# Substitutions in a minibinder against a LysR-type helix-turn-helix protein

A phenylalanine on a loop between helices is the most distinctive residue of this site on the target, an HTH lysR-type domain-containing protein from Verrucomicrobiota. The binder is a helical miniprotein of 75 residues. All structures and binding effects described here are computed predictions, not measurements.

Target: MRPHRRDVLMKPILDSHKLLAFVTLARCGSFTQTANELFLTQSAVSHAIKSLEMELECRLFDRLGRKVCLTPAGKRLLDHARRILDEMQHARASVKTLFIDKSSGPSDQEHPWPKVAVE

Starting binder: SYEEKKEKLVERNRELGEKVEEVGDEELLDEYISIALDIFIEFQSYPPEEITEEQFNKIYNRLEKRVDEFEKKLQ

Predicted starting complex, target first:
């Protein structure tokens, strides 16, 4: 029959932090540059990538001399990882807009919402 | 002053990375990576002109507390 409960048996959720390291490495093509951009050590970037590869049971990058290149599996993951990270950023932004837009229609910014518990 | 506080937290985080690598525990390294990337994400997500001092302090204090707690695990 139609499997609308197909997702009940879920695989472990991929770690968004490791996806961020992965996407950044794919863009930079360099472990050193990726580490610098993300405030990580190079070995931590390598560990994040290796951890993803172990979890997915496939290689995501090939090293070709000084360059780091995506495998076919890496290219497929990159498309998904970009959408995942982008949606996470959009979700954060959407929540912030809710405080501005929904409280008074599009913008009721004079609300002194209690952002702190210093009452 | 925001930039100074951000720079100090980033530098402290780098020092923790070196410590974590000396320990060699994969679970601690995963936790370090998560903390470091949250620092990067949180501070990248707010342009300077869009964040209030109150918002910055809340983010900074939360991140600093996570770093403090993690550092104790390395002792």
């Amino acid at each position: 029959m139609r499997p609308h409960r197909r997702d009940v048996l879920m695989k472990p959720i991929l770690d968004s932090h490791k996806l961020l390291a992965f996407v950044t490495l794919a863009r930079c093509g360099s472990f050193t540059q990726t580490a610098n951009e993300l405030f990580l050590t190079q070995s931590a970037v390598s560990h994040a990538i290796k951890s993803l590869e172990m979890e997915l049971e496939c290689r995501l990058f090939d090293r070709l001399g000084r360059k780091v290149c995506l495998t076919p599996a890496g290219k497929r993951l990159l498309d998904h990882a970009r959408r995942i990270l982008d949606e996470m950023q959009h979700a954060r932004a959407s929540v912030k807009t809710l405080f501005i837009d929904k409280s008074s229609g599009p913008s009721d910014q004079e609300h002194p919402w209690p952002k702190v518990a210093v009452e | 002053s925001y930039e100074e506080k951000k720079e100090k937290l980033v530098e402290r985080n780098r020092e923790l990375g070196e410590k974590v690598e000396e320990v060699g525990d994969e679970e601690l390294l995963d936790e370090y990576i998560s903390i470091a990337l949250d620092i990067f994400i949180e501070f990248q997500s707010y342009p300077p002109e869009e964040i209030t001092e109150e918002q910055f302090n809340k983010i900074y204090n939360r991140l600093e507390k996570r770093v403090d707690e993690f550092e104790k695990k390395l002792q």

Each design is made from, and compared with, the best sequence so far, called the template. Substituted residues always belong to the binder.

## Glu21Ala/Ser34Lys

Glu21, in helix 1, lies against target Thr41 and hydrogen-bonds to it and to Ser43. Ser34, in helix 2, hydrogen-bonds to target His17. Predicted binding is improved, and this design becomes the template.

Ala21 only grazes Ser43, while Lys34 packs against His17. The original hydrogen bonds appear dispensable, perhaps because they barely repay the cost of shedding water, but neither substitution can be credited alone.

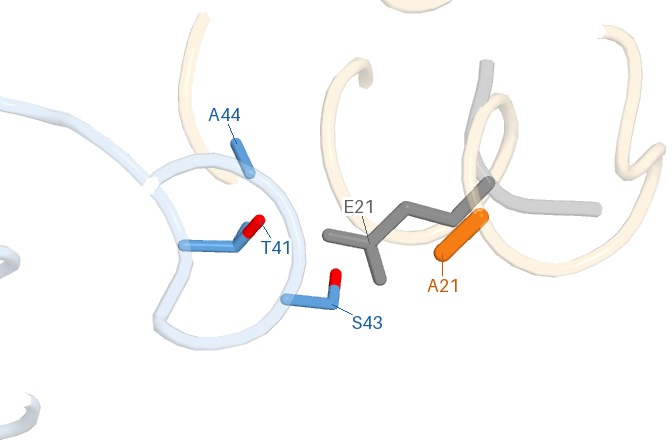
Glu21Ala near target Thr41, Ser43 and Ala44, with the old side chain gray, the new one orange and target residues blue. Here and below, any dashes link polar atoms that lie close in one sampled model; the text counts only contacts that most of the models share.

## Val10Ile

Val10, in helix 1, rests against the loop phenylalanine, target Phe39. With isoleucine, predicted binding is essentially unchanged, and valine stays. Ile10 meets the same ring, so the extra carbon seems to fit without adding much.

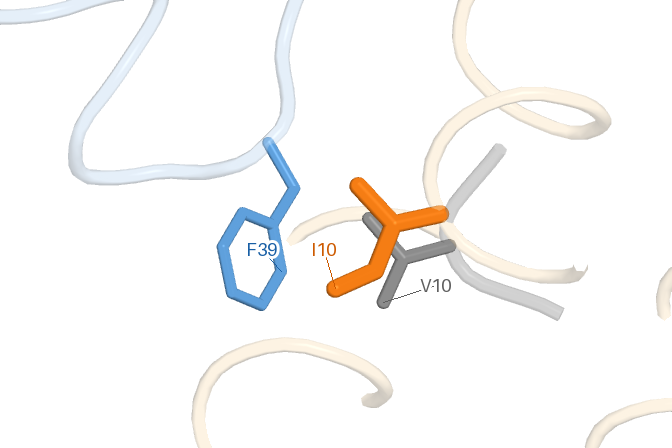
Val10Ile beside target Phe39.

## Lys58His

Lys58 lies in helix 3 and has no persistent contact with the target. The substitution makes no appreciable difference to predicted binding and is not kept. His58 also stays out of the interface, which probably explains the indifference.

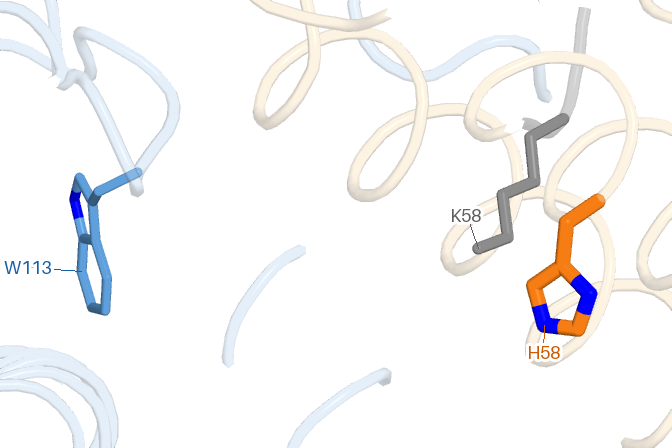
Lys58His, shown with target Trp113.

## Asn13Ser/Asp68Ala

Asn13, in helix 1, brushes target Phe39, whereas Asp68, in helix 3, makes no steady target contact. The pair is predicted to improve binding, and both substitutions enter the template.

Neither new residue engages the target steadily. Elsewhere, binder Arg14 gains a hydrogen bond to the backbone of target Asn36, and binder Ala36 loses its packing on target Leu40. A smaller residue at 13 may let helix 1 settle differently, or alanine may stabilize helix 3; this design cannot separate the two.

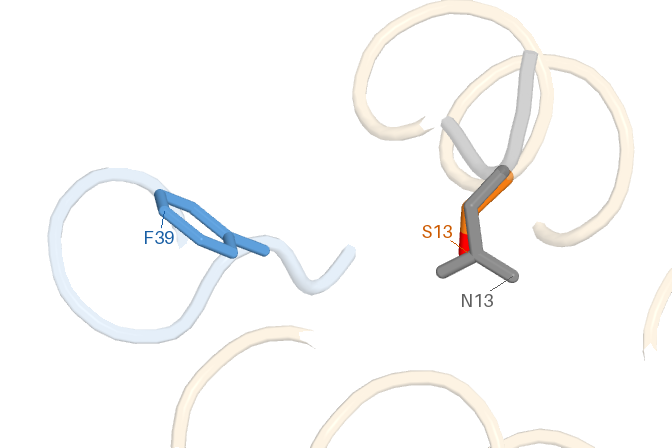
Asn13Ser near target Phe39.

## Glu26Leu/Ala36Leu

Both positions lie in helix 2, where Glu26 packs against target His47 and Ala36 lightly touches target Leu38, Phe39 and Leu40. Predicted binding is sharply reduced, and the template stands.

Leu26 still meets His47 and Leu36 packs against Leu40, but binder Arg14 loses its bond to the Asn36 backbone. Leucine may be too bulky so close to the target loop, although position 26 could share the blame.

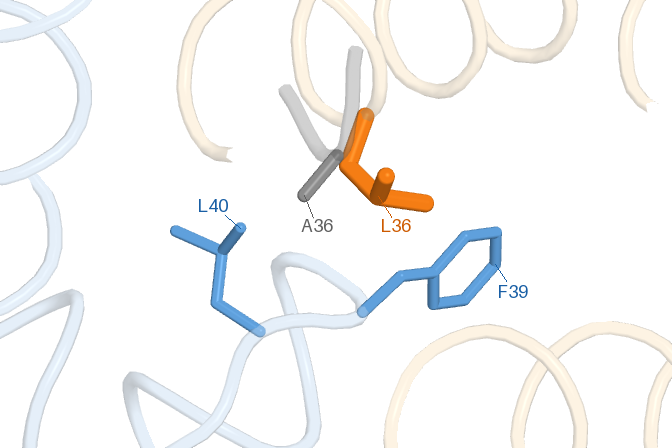
Ala36Leu near target Phe39 and Leu40, with the old binder superimposed on the new pose.

## Lys6Asn

Lys6, early in helix 1, makes only glancing contact with target Phe39. Asparagine improves predicted binding and is carried forward.

Asn6 is just as peripheral, but binder Leu9 and Ser13 now pack against Phe39, and Ser13 hydrogen-bonds to its backbone. Binder Arg14 gives up its bond to the backbone of target Asn36, though it still hydrogen-bonds to that residue. The benefit seems indirect: a shorter, neutral side chain may let helix 1 close around the ring.

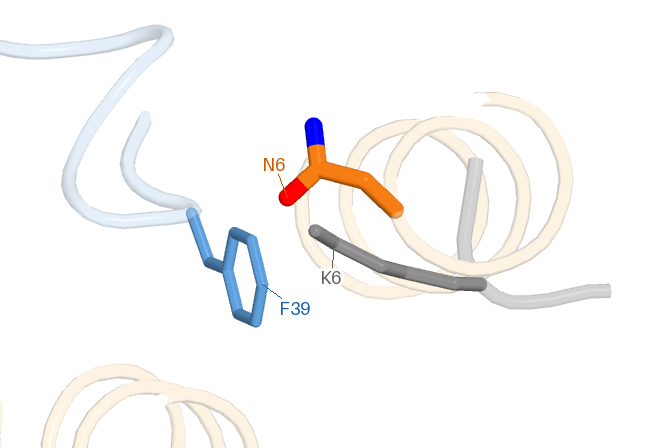
Lys6Asn near target Phe39, with the old binder superimposed on the new pose.

## Glu26Tyr/Leu29Ser

Glu26 lies against target His47, and Leu29, a turn further along helix 2, covers both His47 and Ala44. Together the substitutions are predicted to impair binding, and neither is retained.

Tyr26 extends from His47 to target Ser51 and Met54, hydrogen-bonding to Ser51. Ser29 keeps His47 but loses Ala44. Binder Glu18 and Asp38 gain packing on target Thr41 and His17, respectively, while Leu9 and Ser13 release Phe39. The added contacts apparently do not make up for the lost nonpolar packing.

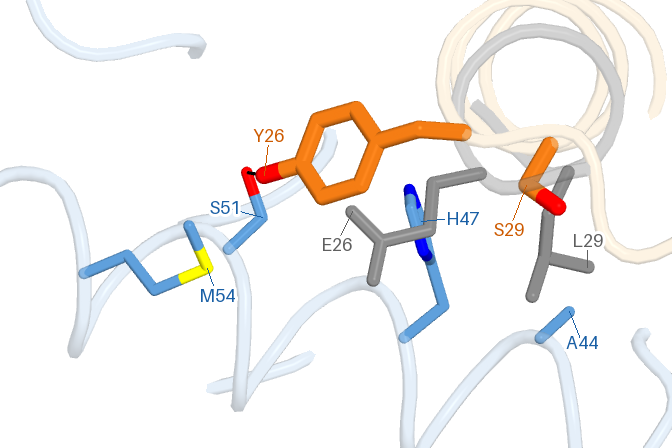
Glu26Tyr/Leu29Ser with target Ala44, His47, Ser51 and Met54.

## Phe40Ile

Phe40, in helix 2, spans target Leu20, Glu37, Leu38 and Phe39. Predicted binding falls steeply with isoleucine, so phenylalanine remains.

Ile40 reaches only Phe39, and binder Ile39 and Phe43 lose their hold on that ring. The shorter, branched side chain probably cannot fill the space between target Leu20 and the loop as a broad aromatic ring does.

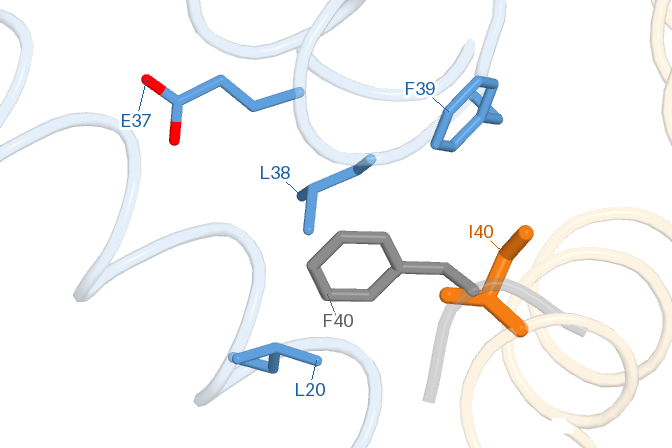
Phe40Ile with target Leu20, Glu37, Leu38 and Phe39.

## Ser13Ile/Arg14Thr

Ser13 packs against target Phe39 and hydrogen-bonds to its backbone, while the adjacent Arg14 hydrogen-bonds to target Asn36. Predicted binding is greatly reduced, and the template is retained.

Ile13 merely skims Phe39, Thr14 skims target Thr41, and binder Leu9 loses Phe39. Isoleucine has no hydroxyl and threonine lacks the reach of arginine, so either change could have loosened helix 1.

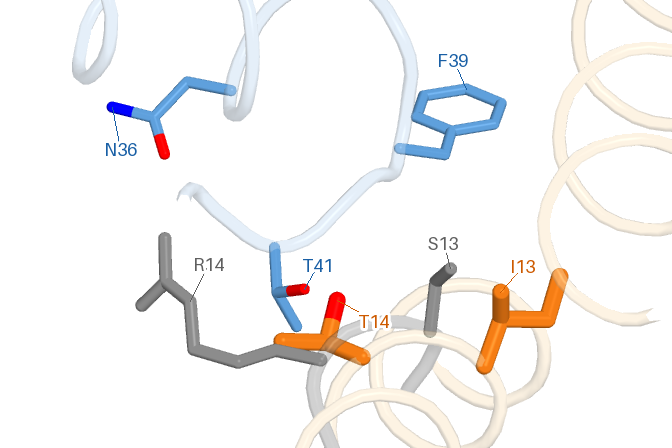
Ser13Ile/Arg14Thr with target Asn36, Phe39 and Thr41.

## Asn6Trp

Asn6 sits at the fringe of the interface, just touching target Phe39. Tryptophan is predicted to impair binding severely and is not adopted.

The pose shifts, leaving Trp6 without a steady target contact. Binder Arg14 regains the Asn36 backbone, but Leu9 and Ser13 let go of Phe39. Together with the lysine result, this suggests that large side chains here hinder the seating of helix 1.

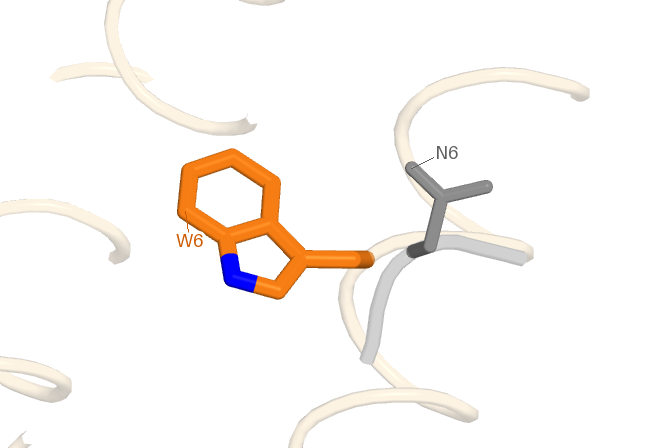
Asn6Trp, with the old binder superimposed on the new pose and no target residue close enough to draw.

## Ile33Gln

Ile33, in the middle of helix 2, packs against target Leu40 and Ala44. Glutamine brings a large drop in predicted binding, and isoleucine is kept.

Gln33 holds Leu40 but trades Ala44 for Ala48, and binder Leu37 loses target Leu20. These leucine and alanine side chains offer an amide no hydrogen-bond partner, which probably makes it costly to bury.

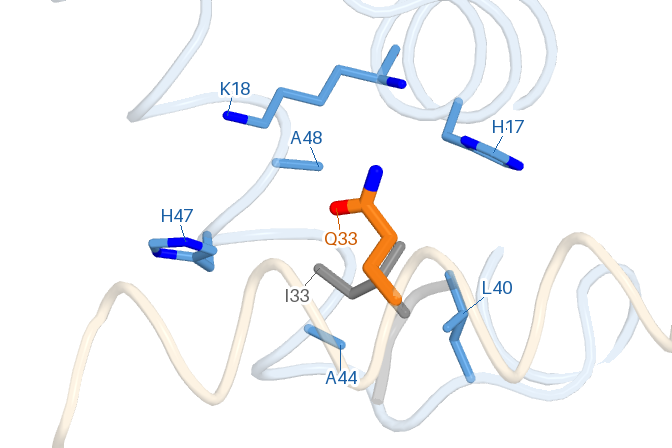
Ile33Gln with target Leu40, Ala44, His47 and Ala48.

## Glu26Asn

Glu26, near the start of helix 2, leans on target His47. Predicted binding is about the same with asparagine, and the template does not change.

Asn26 preserves the contact, suggesting that negative charge is unnecessary here. That tolerance hints that the partner substitutions drove the earlier losses with leucine and tyrosine, but does not establish it.

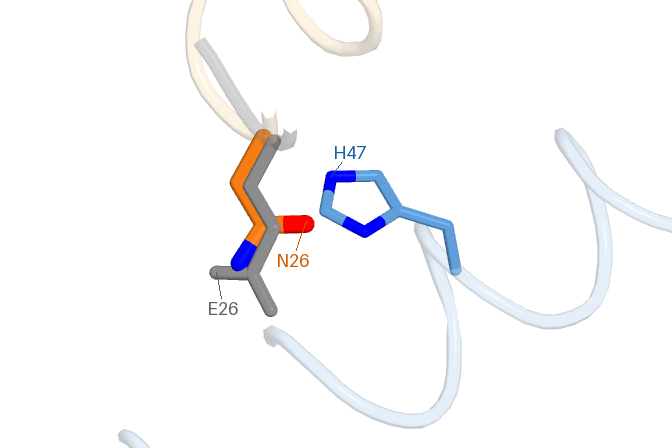
Glu26Asn beside target His47.

## Arg14Val/Phe43Met

Arg14 hydrogen-bonds to target Asn36, and Phe43, in helix 2, packs against target Phe39. The combination strongly reduces predicted binding and is set aside.

In a shifted pose, Val14 only brushes Phe39 and Thr41, Met43 hardly reaches Phe39, and binder Leu9 and Ser13 disengage from it. Losing the arginine bond, the ring-to-ring contact or both could be responsible.

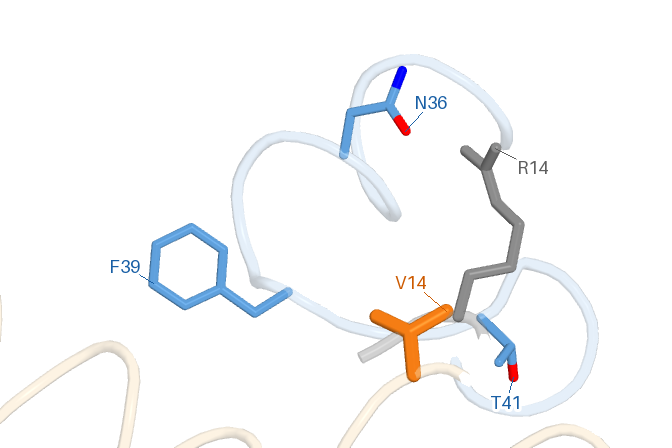
Arg14Val with target Asn36, Phe39 and Thr41.

## Val10Phe

Val10 sits against target Phe39, alongside binder Leu9 and Ser13. With phenylalanine, predicted binding is much weaker, so valine again stays.

Phe10 packs on Phe39 and binder Asp38 gains packing on target His17, but Leu9 and Ser13 lose their contacts. Since isoleucine is tolerated, the likely problem is that a ring is large enough to hold helix 1 away from the loop.

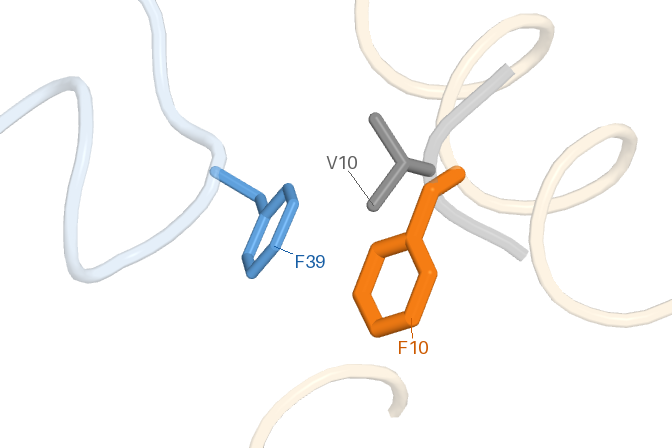
Val10Phe beside target Phe39, with the old binder superimposed on the new pose.

## Leu9Asp/Tyr32Leu

Leu9 packs against target Phe39. Tyr32, in helix 2, hydrogen-bonds to the Phe39 backbone and covers target Leu40 and Ala44. Predicted binding is drastically reduced, and both substitutions are discarded.

No reliable bound arrangement emerges, so new contacts cannot be assigned. Aspartate would put a charge beside a nonpolar ring, and leucine lacks the tyrosine hydroxyl; either might be disruptive.

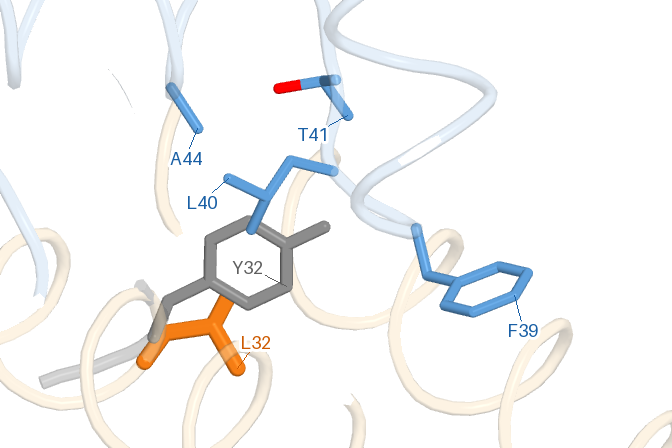
Tyr32Leu with target Phe39, Leu40, Thr41 and Ala44.

## Leu9Thr/Phe43Tyr

Leu9 and Phe43 contact target Phe39 from helices 1 and 2, respectively. This pair is predicted to impair binding, and the template is kept.

Thr9 and Tyr43 both still pack against the ring, so the contacts do not explain the loss. Added polarity is a possible cause, since each brings a hydroxyl to a nonpolar cluster.

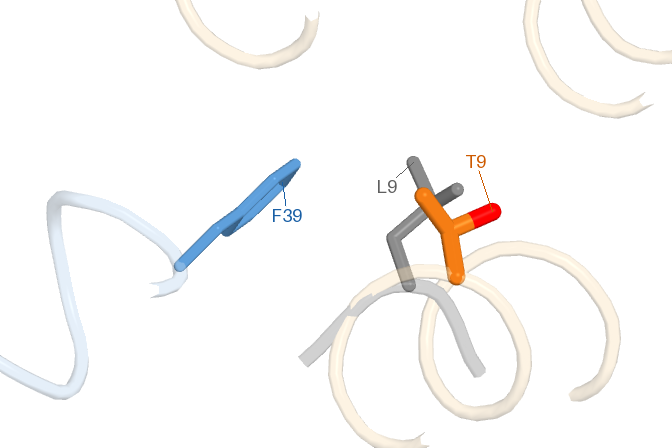
Leu9Thr beside target Phe39.

## The final design and what the target wants

The best design carries Lys6Asn/Asn13Ser/Glu21Ala/Ser34Lys/Asp68Ala. Its modelled interface is confident, and its predicted binding is greatly improved over the start.

Final binder: SYEEKNEKLVERSRELGEKVAEVGDEELLDEYIKIALDIFIEFQSYPPEEITEEQFNKIYNRLEKRVAEFEKKLQ

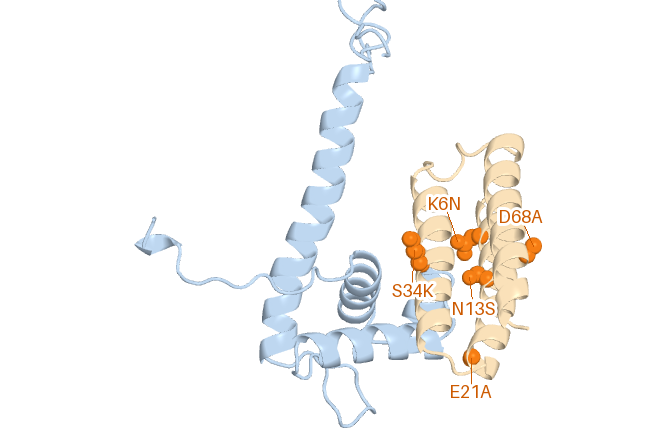
The final complex, with the target pale blue, the binder pale orange and side chains that differ from the start as orange spheres.

The predictions favor a snug, largely nonpolar enclosure of target Phe39, formed by binder Leu9, Val10, Ala36, Ile39, Phe40 and Phe43. Position 10 suits valine or isoleucine, and position 6 a compact residue such as asparagine. Position 40 favors an aromatic ring that also reaches target Leu20 and Leu38, and position 33 a hydrophobic side chain against target Leu40 and Ala44. Binder Leu29, Leu37 and Ile41 extend this nonpolar face.

Polar groups secure the edges. Binder Ser13 and Tyr32 hydrogen-bond to the Phe39 backbone and Arg14 to target Asn36, although their individual worth is not isolated. Binder Asp30 pairs with target Lys18 and His47, and Asp38 with His17, but neither is varied. Position 26 accepts glutamate or asparagine.

The predictions disfavor large rings at 6 and 10, isoleucine at 40 and glutamine at 33. Less certainly, because the evidence comes from paired substitutions, they disfavor bulk at 13 and 36, short side chains at 14, polar residues at 9 and 29, and replacing Tyr32 or Phe43. Contacts gained elsewhere do not appear to compensate for a looser hold on target Phe39.